The surface that the binder covered on its target, a Shewanella ATP-dependent protease La (LON) domain protein, ran from the strands and loops near the N-terminus across to several helices near the C-terminus. Much of it was nonpolar, with charged side chains and accessible backbone groups scattered through it. The binder, a 66-residue miniprotein, met it with two helices, the loop between them and two strands. None of these binders was made or assayed, so every structure and outcome here is a computed prediction.

The target sequence: MQLALFPLPICLLPGGFTKLRIFEPRYKRLVSESLSSGMGFGLCMLGENNEPMPVATRVEIIDFEALDDGLLGISIAGIERIEILSWHSESDGLKRGEARILSPWEPSKVNKDHLLLSQRLEEVMHAFPQQQNLNQTADFNDLTWVCQRWLELLPIALVHKQQCYRQDSPDMALALLEQIIEKE

The starting binder: MKVKKVSIEEFKKISEELYEKELKVLEVSDEMKEYIYERYKFDVEAIVKLYENRGYDEIYVVEDEN

Co-folded model of the target and the binder:
Amino acid sequence: MQLALFPLPICLLPGGFTKLRIFEPRYKRLVSESLSSGMGFGLCMLGENNEPMPVATRVEIIDFEALDDGLLGISIAGIERIEILSWHSESDGLKRGEARILSPWEPSKVNKDHLLLSQRLEEVMHAFPQQQNLNQTADFNDLTWVCQRWLELLPIALVHKQQCYRQDSPDMALALLEQIIEKE
Amino acid sequence: MKVKKVSIEEFKKISEELYEKELKVLEVSDEMKEYIYERYKFDVEAIVKLYENRGYDEIYVVEDEN
């Protein structure tokens, strides 16, 4: 499928929510096209030379607001994991690419070995509600959902987030989270 | 990926340097860069608070490859 691409130093995975502020004409065009097509756009982690990283998230716009500075605010939802097969820049600098849908990470139950990951995530989300829309689709009993939310939040290099996200399962992300969040 | 323990102060410095590096290559308006930087500050604060609330003075970070 063809998608407009928005490379940012932001990690948003399926089931995640965030807000963006739209400042530039090319990205106002991206918003307009995303709504018209009904396919959304590719939110891509930022690679070297301002390039989209290979695995990204197709997002959909779920809400709008006028900001105090007269700019457009959008709320977006992560829908599906995609691979960017090729891309090019258009005359205004908007990137557009060919994408294919990748297998979703499958849900799994949080067991007693990972209760701390779930509990600590819930603690953080309740203490810092700006991190995302509060609990609209929250599932603290789904280990995959918990790993995805942690991977979005962690202040680690985008290349490490991409290494986890390009796997067909959350296993690499879980192994990392065991070392940095569950270690006492 | 390898992790190491660092002080909270060092964690904040490492995180700041990481995001400054990412923002430097980002080809967007200064307003968008400021917005992204404010988001990152909340992420770092959230992790620091989690560790401080448990009485820890060190945080695990992912090691750079270089």

Each variant carried one or two swaps in the binder and was compared with the parent sequence, meaning the best design up to that point.

The first variant put phenylalanine in place of Tyr51, a second-helix residue that hydrogen-bonded to the backbone of target Ile180. It was predicted to be a better binder than its parent and became the new parent sequence. The ring now lay against target Ile181, and binder Ile47 gained contact with target Leu153 and Leu154. Removing the hydroxyl cost a hydrogen bond but may have let the helix settle better onto this nonpolar patch.

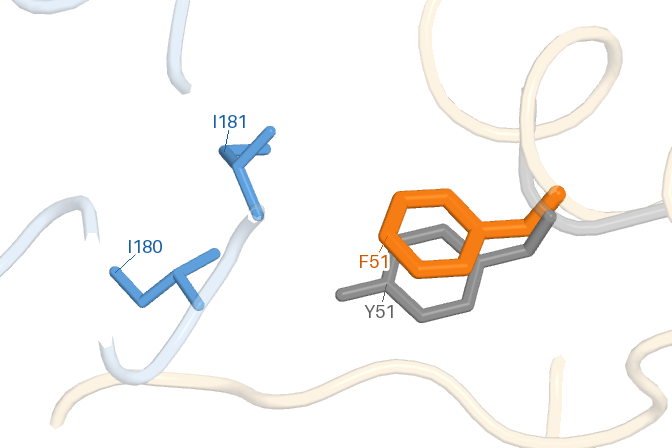
Phenylalanine in place of Tyr51 near target Ile180 and Ile181, with the old side chain gray, the new one orange and target residues blue. These views use one predicted model apiece and draw its polar contacts as dashes; the discussion ignores those that don't recur across predictions.

Next came histidine in place of both Tyr19 and Asp43. The tyrosine, in the first helix, had rested on target Pro155, and the aspartate, in the second, on target Leu153. The pair was predicted to favor binding, and both swaps joined the parent sequence. His19 only grazed target Pro9, while His43 kept the Leu153 contact and added a hydrogen bond to its backbone. Histidine can donate to a backbone carbonyl where a charged aspartate cannot, a plausible source of the gain, though neither swap was tried alone.

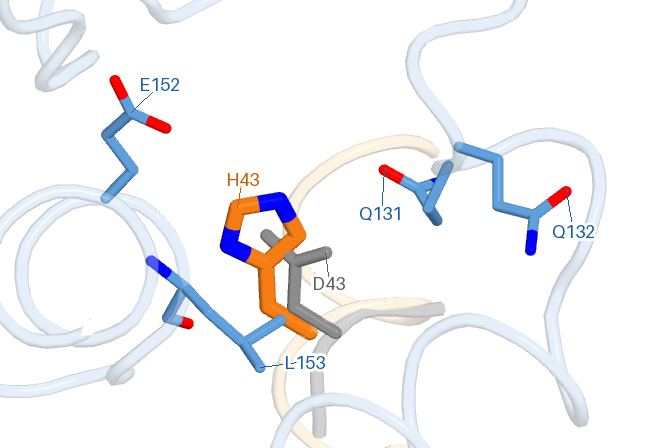
Histidine in place of Asp43, with target Gln131, Gln132, Glu152 and Leu153.

Serine then went in place of Phe42, which leaned from the second helix onto target Gln131. Modelled engagement with the target was preserved, and as with every tie, the parent sequence stayed unchanged. Serine found no lasting partner, so the ring's contact with a polar glutamine had probably been worth little.

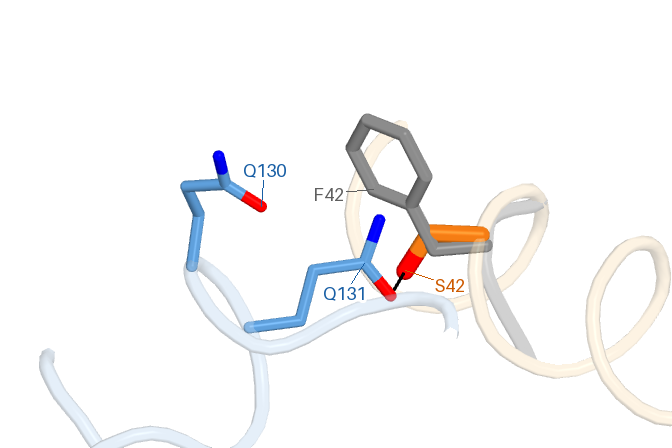
Serine in place of Phe42, near target Gln130 and Gln131.

Another variant combined aspartate in place of Glu27 with glycine in place of Glu31. From the connecting loop, Glu27 made backbone hydrogen bonds with target Arg26 and Asn50, while Glu31, early in the second helix, touched target Phe23. The complex was expected to form as readily as before. Asp27 kept those bonds, which do not depend on side-chain length, and Gly31 hardly reached Phe23, suggesting that the glutamate's contact was dispensable.

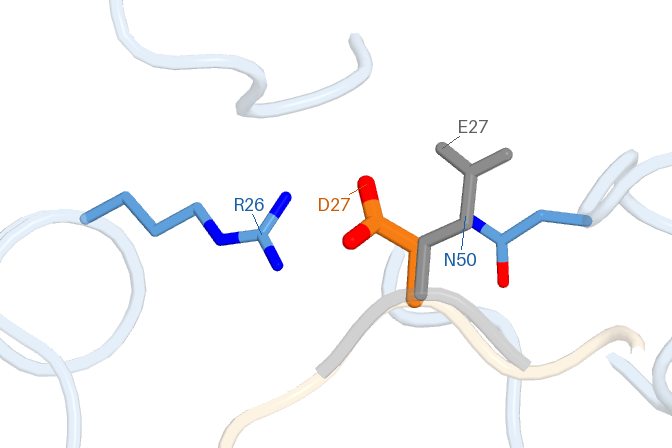
Aspartate in place of Glu27, with target Arg26 and Asn50.

Aspartate in place of Glu27 was also paired with glycine in place of Met32, a second-helix residue that lay against target Leu8 and Phe23. This variant was predicted to be on par with the parent sequence. Gly32 lost Leu8 and only brushed Phe23, while Asp27 formed a salt bridge with target Arg26 and binder Ile36 reached target Ile10. The gains may have offset the loss, but the pair could not establish that.

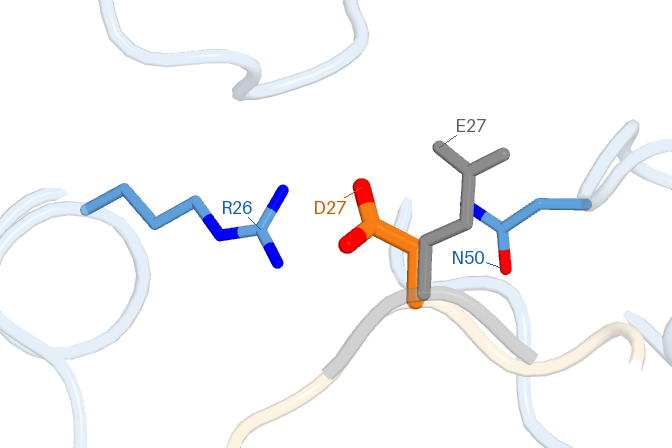
Aspartate in place of Glu27, shown against target Arg26 and Asn50.

The next swaps were tyrosine in place of Glu22, which touched target Pro9 and Leu158 from the first helix, and aspartate in place of Arg54, which bridged from the second helix to target Glu123 while sitting close to the like-charged Arg120. Together they were computed to be binding-neutral. Tyr22 kept both contacts and hydrogen-bonded to the Leu158 backbone. Asp54 paired with Arg120 but now faced Glu123: beside opposite charges, a reversal probably just exchanged one attraction and repulsion for another.

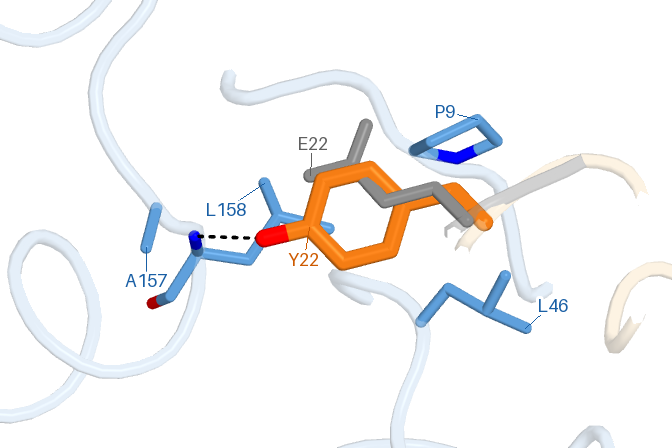
Tyrosine in place of Glu22, with target Pro9, Leu46, Ala157 and Leu158.

Tryptophan was tried in place of Tyr60, a second-strand residue lying against target Ile180 and Lys183. Predicted engagement held at the parent's level. The larger ring touched the same residues, so its extra area apparently found little more to cover.

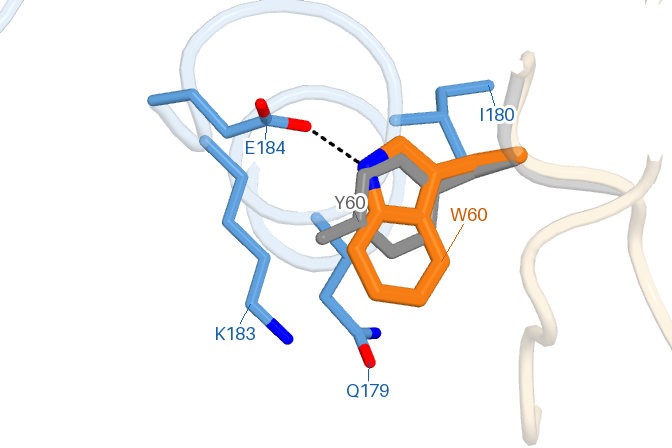
Tryptophan in place of Tyr60, with target Gln179, Ile180, Lys183 and Glu184.

Phenylalanine in place of Leu26 came with threonine in place of Asp64. The loop leucine nestled against target Leu8, Pro9 and Leu46, and the aspartate, near the binder's C-terminus, skimmed target His160. The complex was predicted to form about as readily as the parent's. Thr64 stayed marginal, while Phe26 also reached target Pro7, Met45 and Leu158. However, binder Glu27 lost its backbone bond to target Asn50, so fitting the ring may have cost as much as it gained.

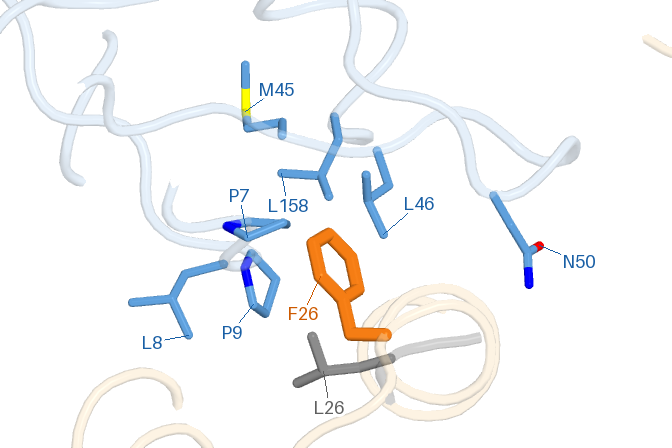
Phenylalanine in place of Leu26, among target Pro7, Leu8, Pro9, Met45, Leu46 and Leu158.

Isoleucine in place of Glu45 was combined with lysine in place of Glu63. Glu45 touched target Phe128 from the second helix, and Glu63, in the C-terminal tail, had only slight contact with target His160. The variant was predicted to be a far poorer binder and was dropped. It could not be placed on the target with confidence, leaving no new contacts to interpret. The swaps made the binder considerably less negative, but the parent's contacts did not explain so large a loss or show which swap caused it.

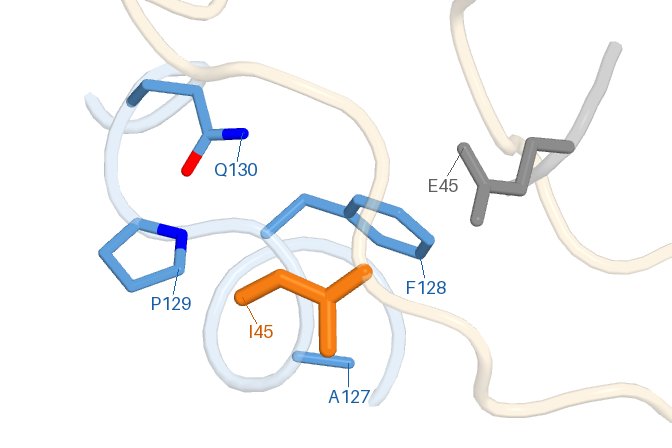
Isoleucine in place of Glu45, with the variant laid onto the earlier design's pose near target Ala127, Phe128, Pro129 and Gln130.

Aspartate in place of Glu27, the loop residue bonded through the backbone to target Arg26 and Asn50, was then tried alone. Its predicted effect on binding was neutral. The backbone bonds persisted and the salt bridge to Arg26 appeared again, evidently adding little, as is common for charge pairs exposed to water.

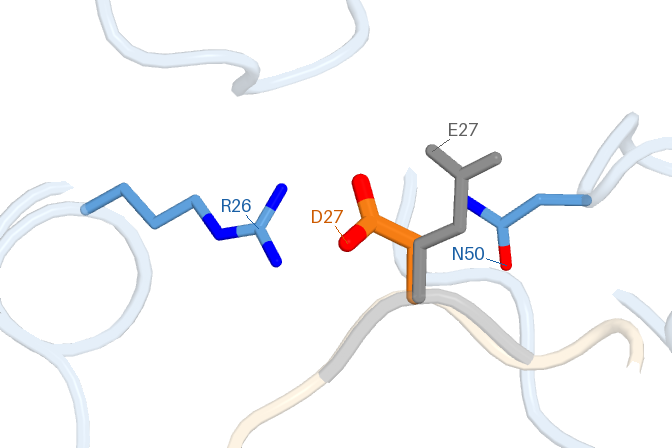
Aspartate alone in place of Glu27, beside target Arg26 and Asn50.

In the strands, isoleucine went in place of Lys5, which grazed target Glu184, and proline in place of Val62, which touched target Ile156 and His160. Engagement was expected to be maintained. Ile5 had no consistent partner, while Pro62 kept valine's contacts and reached target Ile180, which binder Tyr60 no longer touched. Proline often disrupts strands, but here it seemed to serve as another compact nonpolar group.

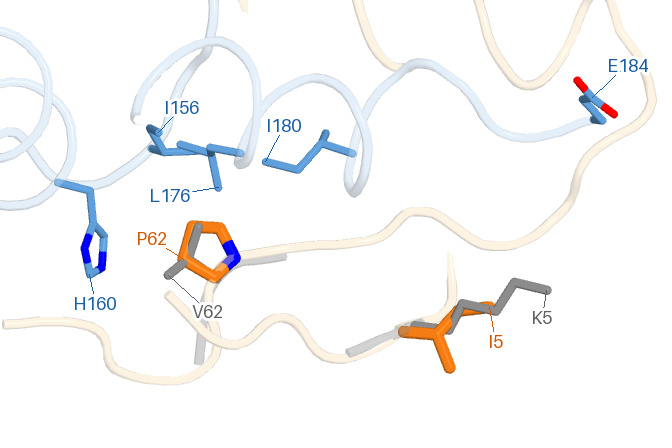
Proline in place of Val62 and isoleucine in place of Lys5, with target Ile156, His160, Leu176, Ile180 and Glu184.

Phenylalanine in place of Val3 was paired with tyrosine in place of Arg39. Val3 met target Gln179 from the first strand. Arg39, in the second helix, touched target Ile10 and hydrogen-bonded to target Thr18 and the Lys19 backbone. The complex was predicted to form less readily, and the parent sequence was kept. Phe3 spread onto target Leu176 and Ile180, but Tyr39 retained only the Ile10 contact. The lost hydrogen bonds were a likely cause, although the bulkier Phe3 could have contributed.

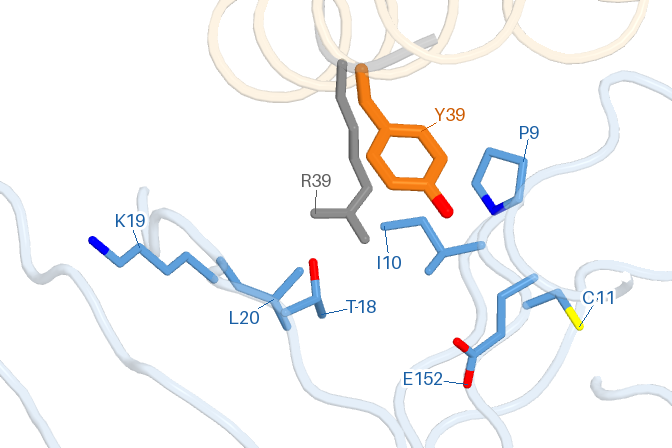
Tyrosine in place of Arg39, with target Ile10, Thr18, Lys19 and Leu20.

Alanine was then put in place of Met32, whose side chain spanned target Leu8 and Phe23. The result was a poorer predicted binder than the parent sequence and was set aside. Alanine touched Phe23 but fell short of Leu8. Lost nonpolar contact could be only part of the story, since the still smaller glycine had been tolerated alongside Asp27, and the contacts did not settle that difference.

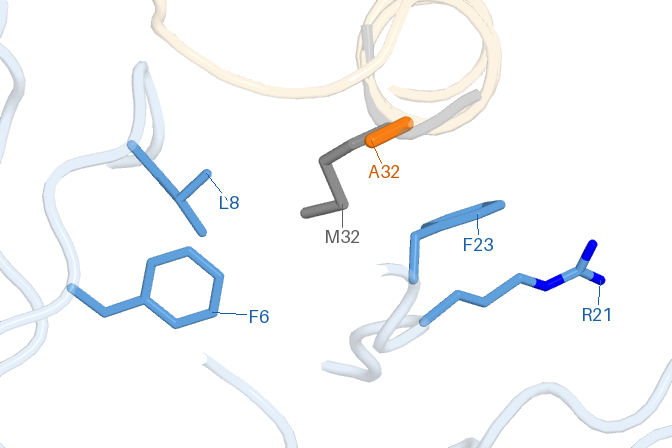
Alanine in place of Met32, with target Phe6, Leu8, Arg21 and Phe23.

Aspartate in place of Met32 changed the same contact with target Leu8 and Phe23. It was computed to disfavor binding and was not kept. Asp32 touched neither residue and sat near the like-charged target Glu24, so repulsion may have added to the loss of nonpolar contact.

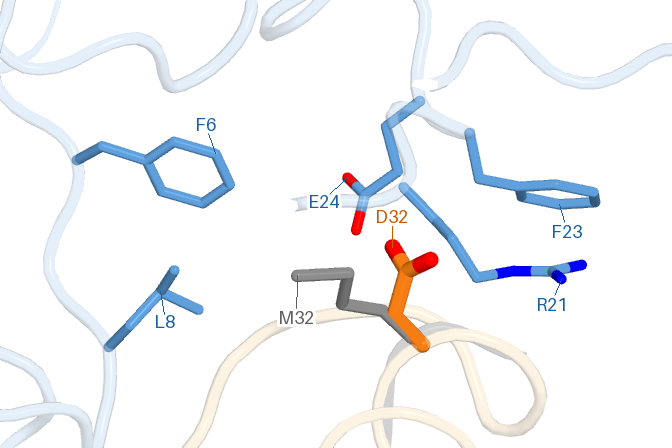
Aspartate in place of Met32, with target Phe6, Leu8, Phe23 and Glu24.

Leucine went in place of Tyr40, which rested on target Pro155 from the second helix. Modelled engagement was preserved. Leu40 lay against target Pro9 instead, suggesting that nonpolar contact with either proline would serve.

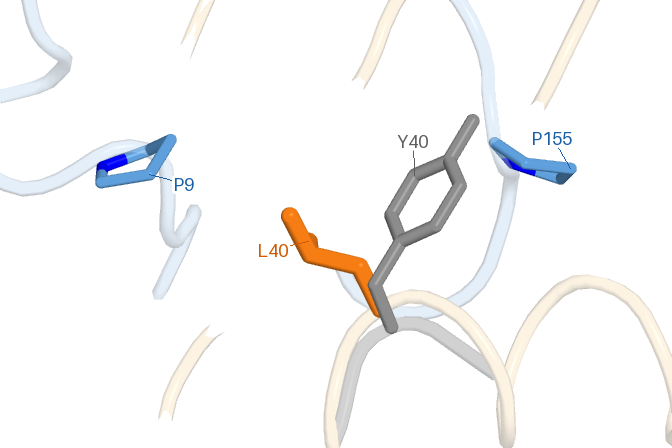
Leucine in place of Tyr40, with target Pro9 and Pro155.

Tyrosine in place of Phe11, a first-helix neighbor of target Pro155, came with histidine in place of Arg39, the hydrogen-bond partner of target Thr18 and Lys19. The complex was expected to form less readily, so neither swap was retained. Tyr11 stayed on Pro155, but His39 scarcely reached Thr18 and Lys19. Both replacements for Arg39 had thus lost its hydrogen bonds and fared worse, which implicated the arginine, though each had a companion swap.

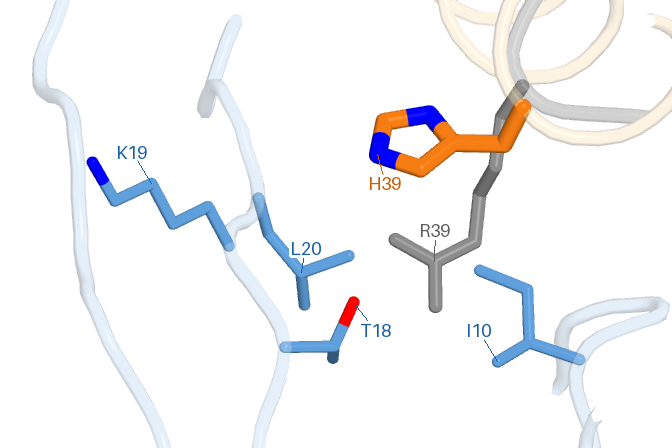
Histidine in place of Arg39, with target Ile10, Thr18, Lys19 and Leu20.

Valine was tried in place of Ala46, which faced target Phe128 from the second helix. The variant was predicted to bind on par with the parent sequence. Val46 also reached target Val124 and Leu153, but valine's weaker preference for helices may have cancelled any benefit.

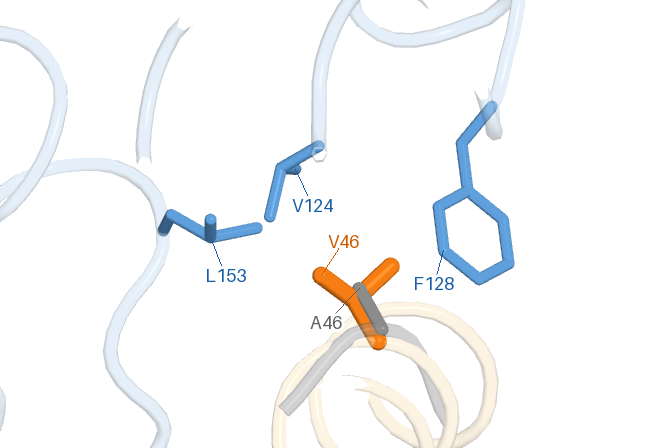
Valine in place of Ala46, with target Val124, Phe128 and Leu153.

Glutamate in place of Leu18, which lay against target Ile156 and Ala157 from the first helix, was combined with asparagine in place of Asp64, at the fringe of target His160. The pair was binding-neutral in the prediction. Glu18 kept only Ala157, and Asn64 remained peripheral. Position 18 was perhaps exposed enough for a carboxylate to stay in water.

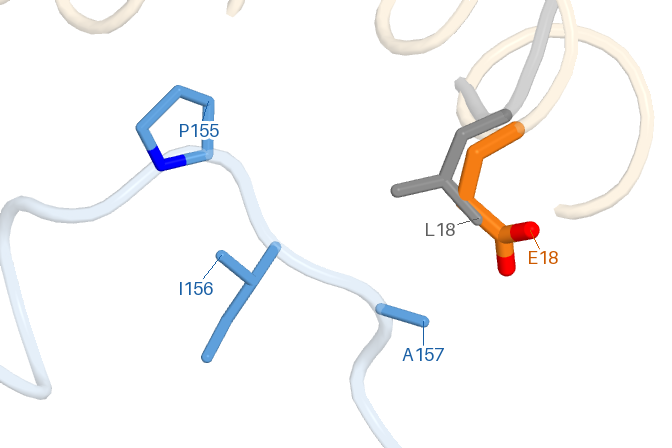
Glutamate in place of Leu18, with target Pro155, Ile156 and Ala157.

The best design overall carried phenylalanine in place of Tyr51 and histidine in place of both Tyr19 and Asp43. It was predicted to bind better than the starting binder, with a confidently modelled interface.

Its sequence: MKVKKVSIEEFKKISEELHEKELKVLEVSDEMKEYIYERYKFHVEAIVKLFENRGYDEIYVVEDEN

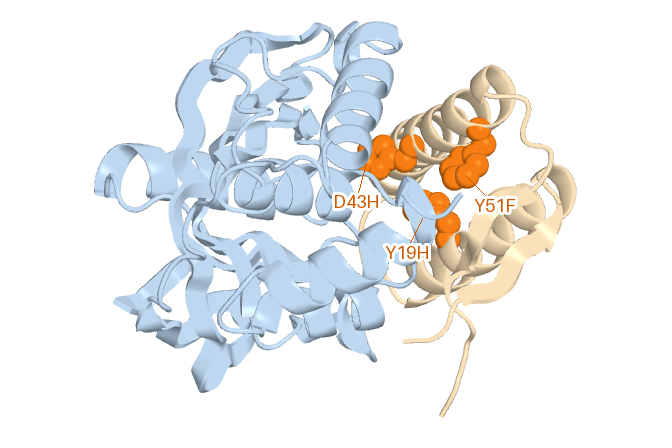
The whole final complex, with the target pale blue, the binder pale orange and the side chains that differ from the start as orange spheres.

Taken together, the predictions favored a binder whose second helix carried much of the interface. They favored a long hydrogen-bond donor, arginine, at binder position 39 for target Thr18 and Lys19, and methionine at 32 for target Leu8 and Phe23, with the glycine result unexplained. Histidine at 43, bonded to the target Leu153 backbone, was favored in company with His19. Phenylalanine was preferred to tyrosine at 51, although its contact with target Ile181 did not persist in the final model.

Around these positions, the modelled interface rested on nonpolar side chains at binder 11, 26, 40 and 47, covering the target's Pro9 and Pro155 regions, and on backbone bonds at 27, where either acidic residue served. Extra bulk at 26, 46 or 60 brought no predicted gain. The predictions argued against alanine or aspartate at 32, against the variants with rings at 39, and most strongly against combining isoleucine at 45 with lysine at 63.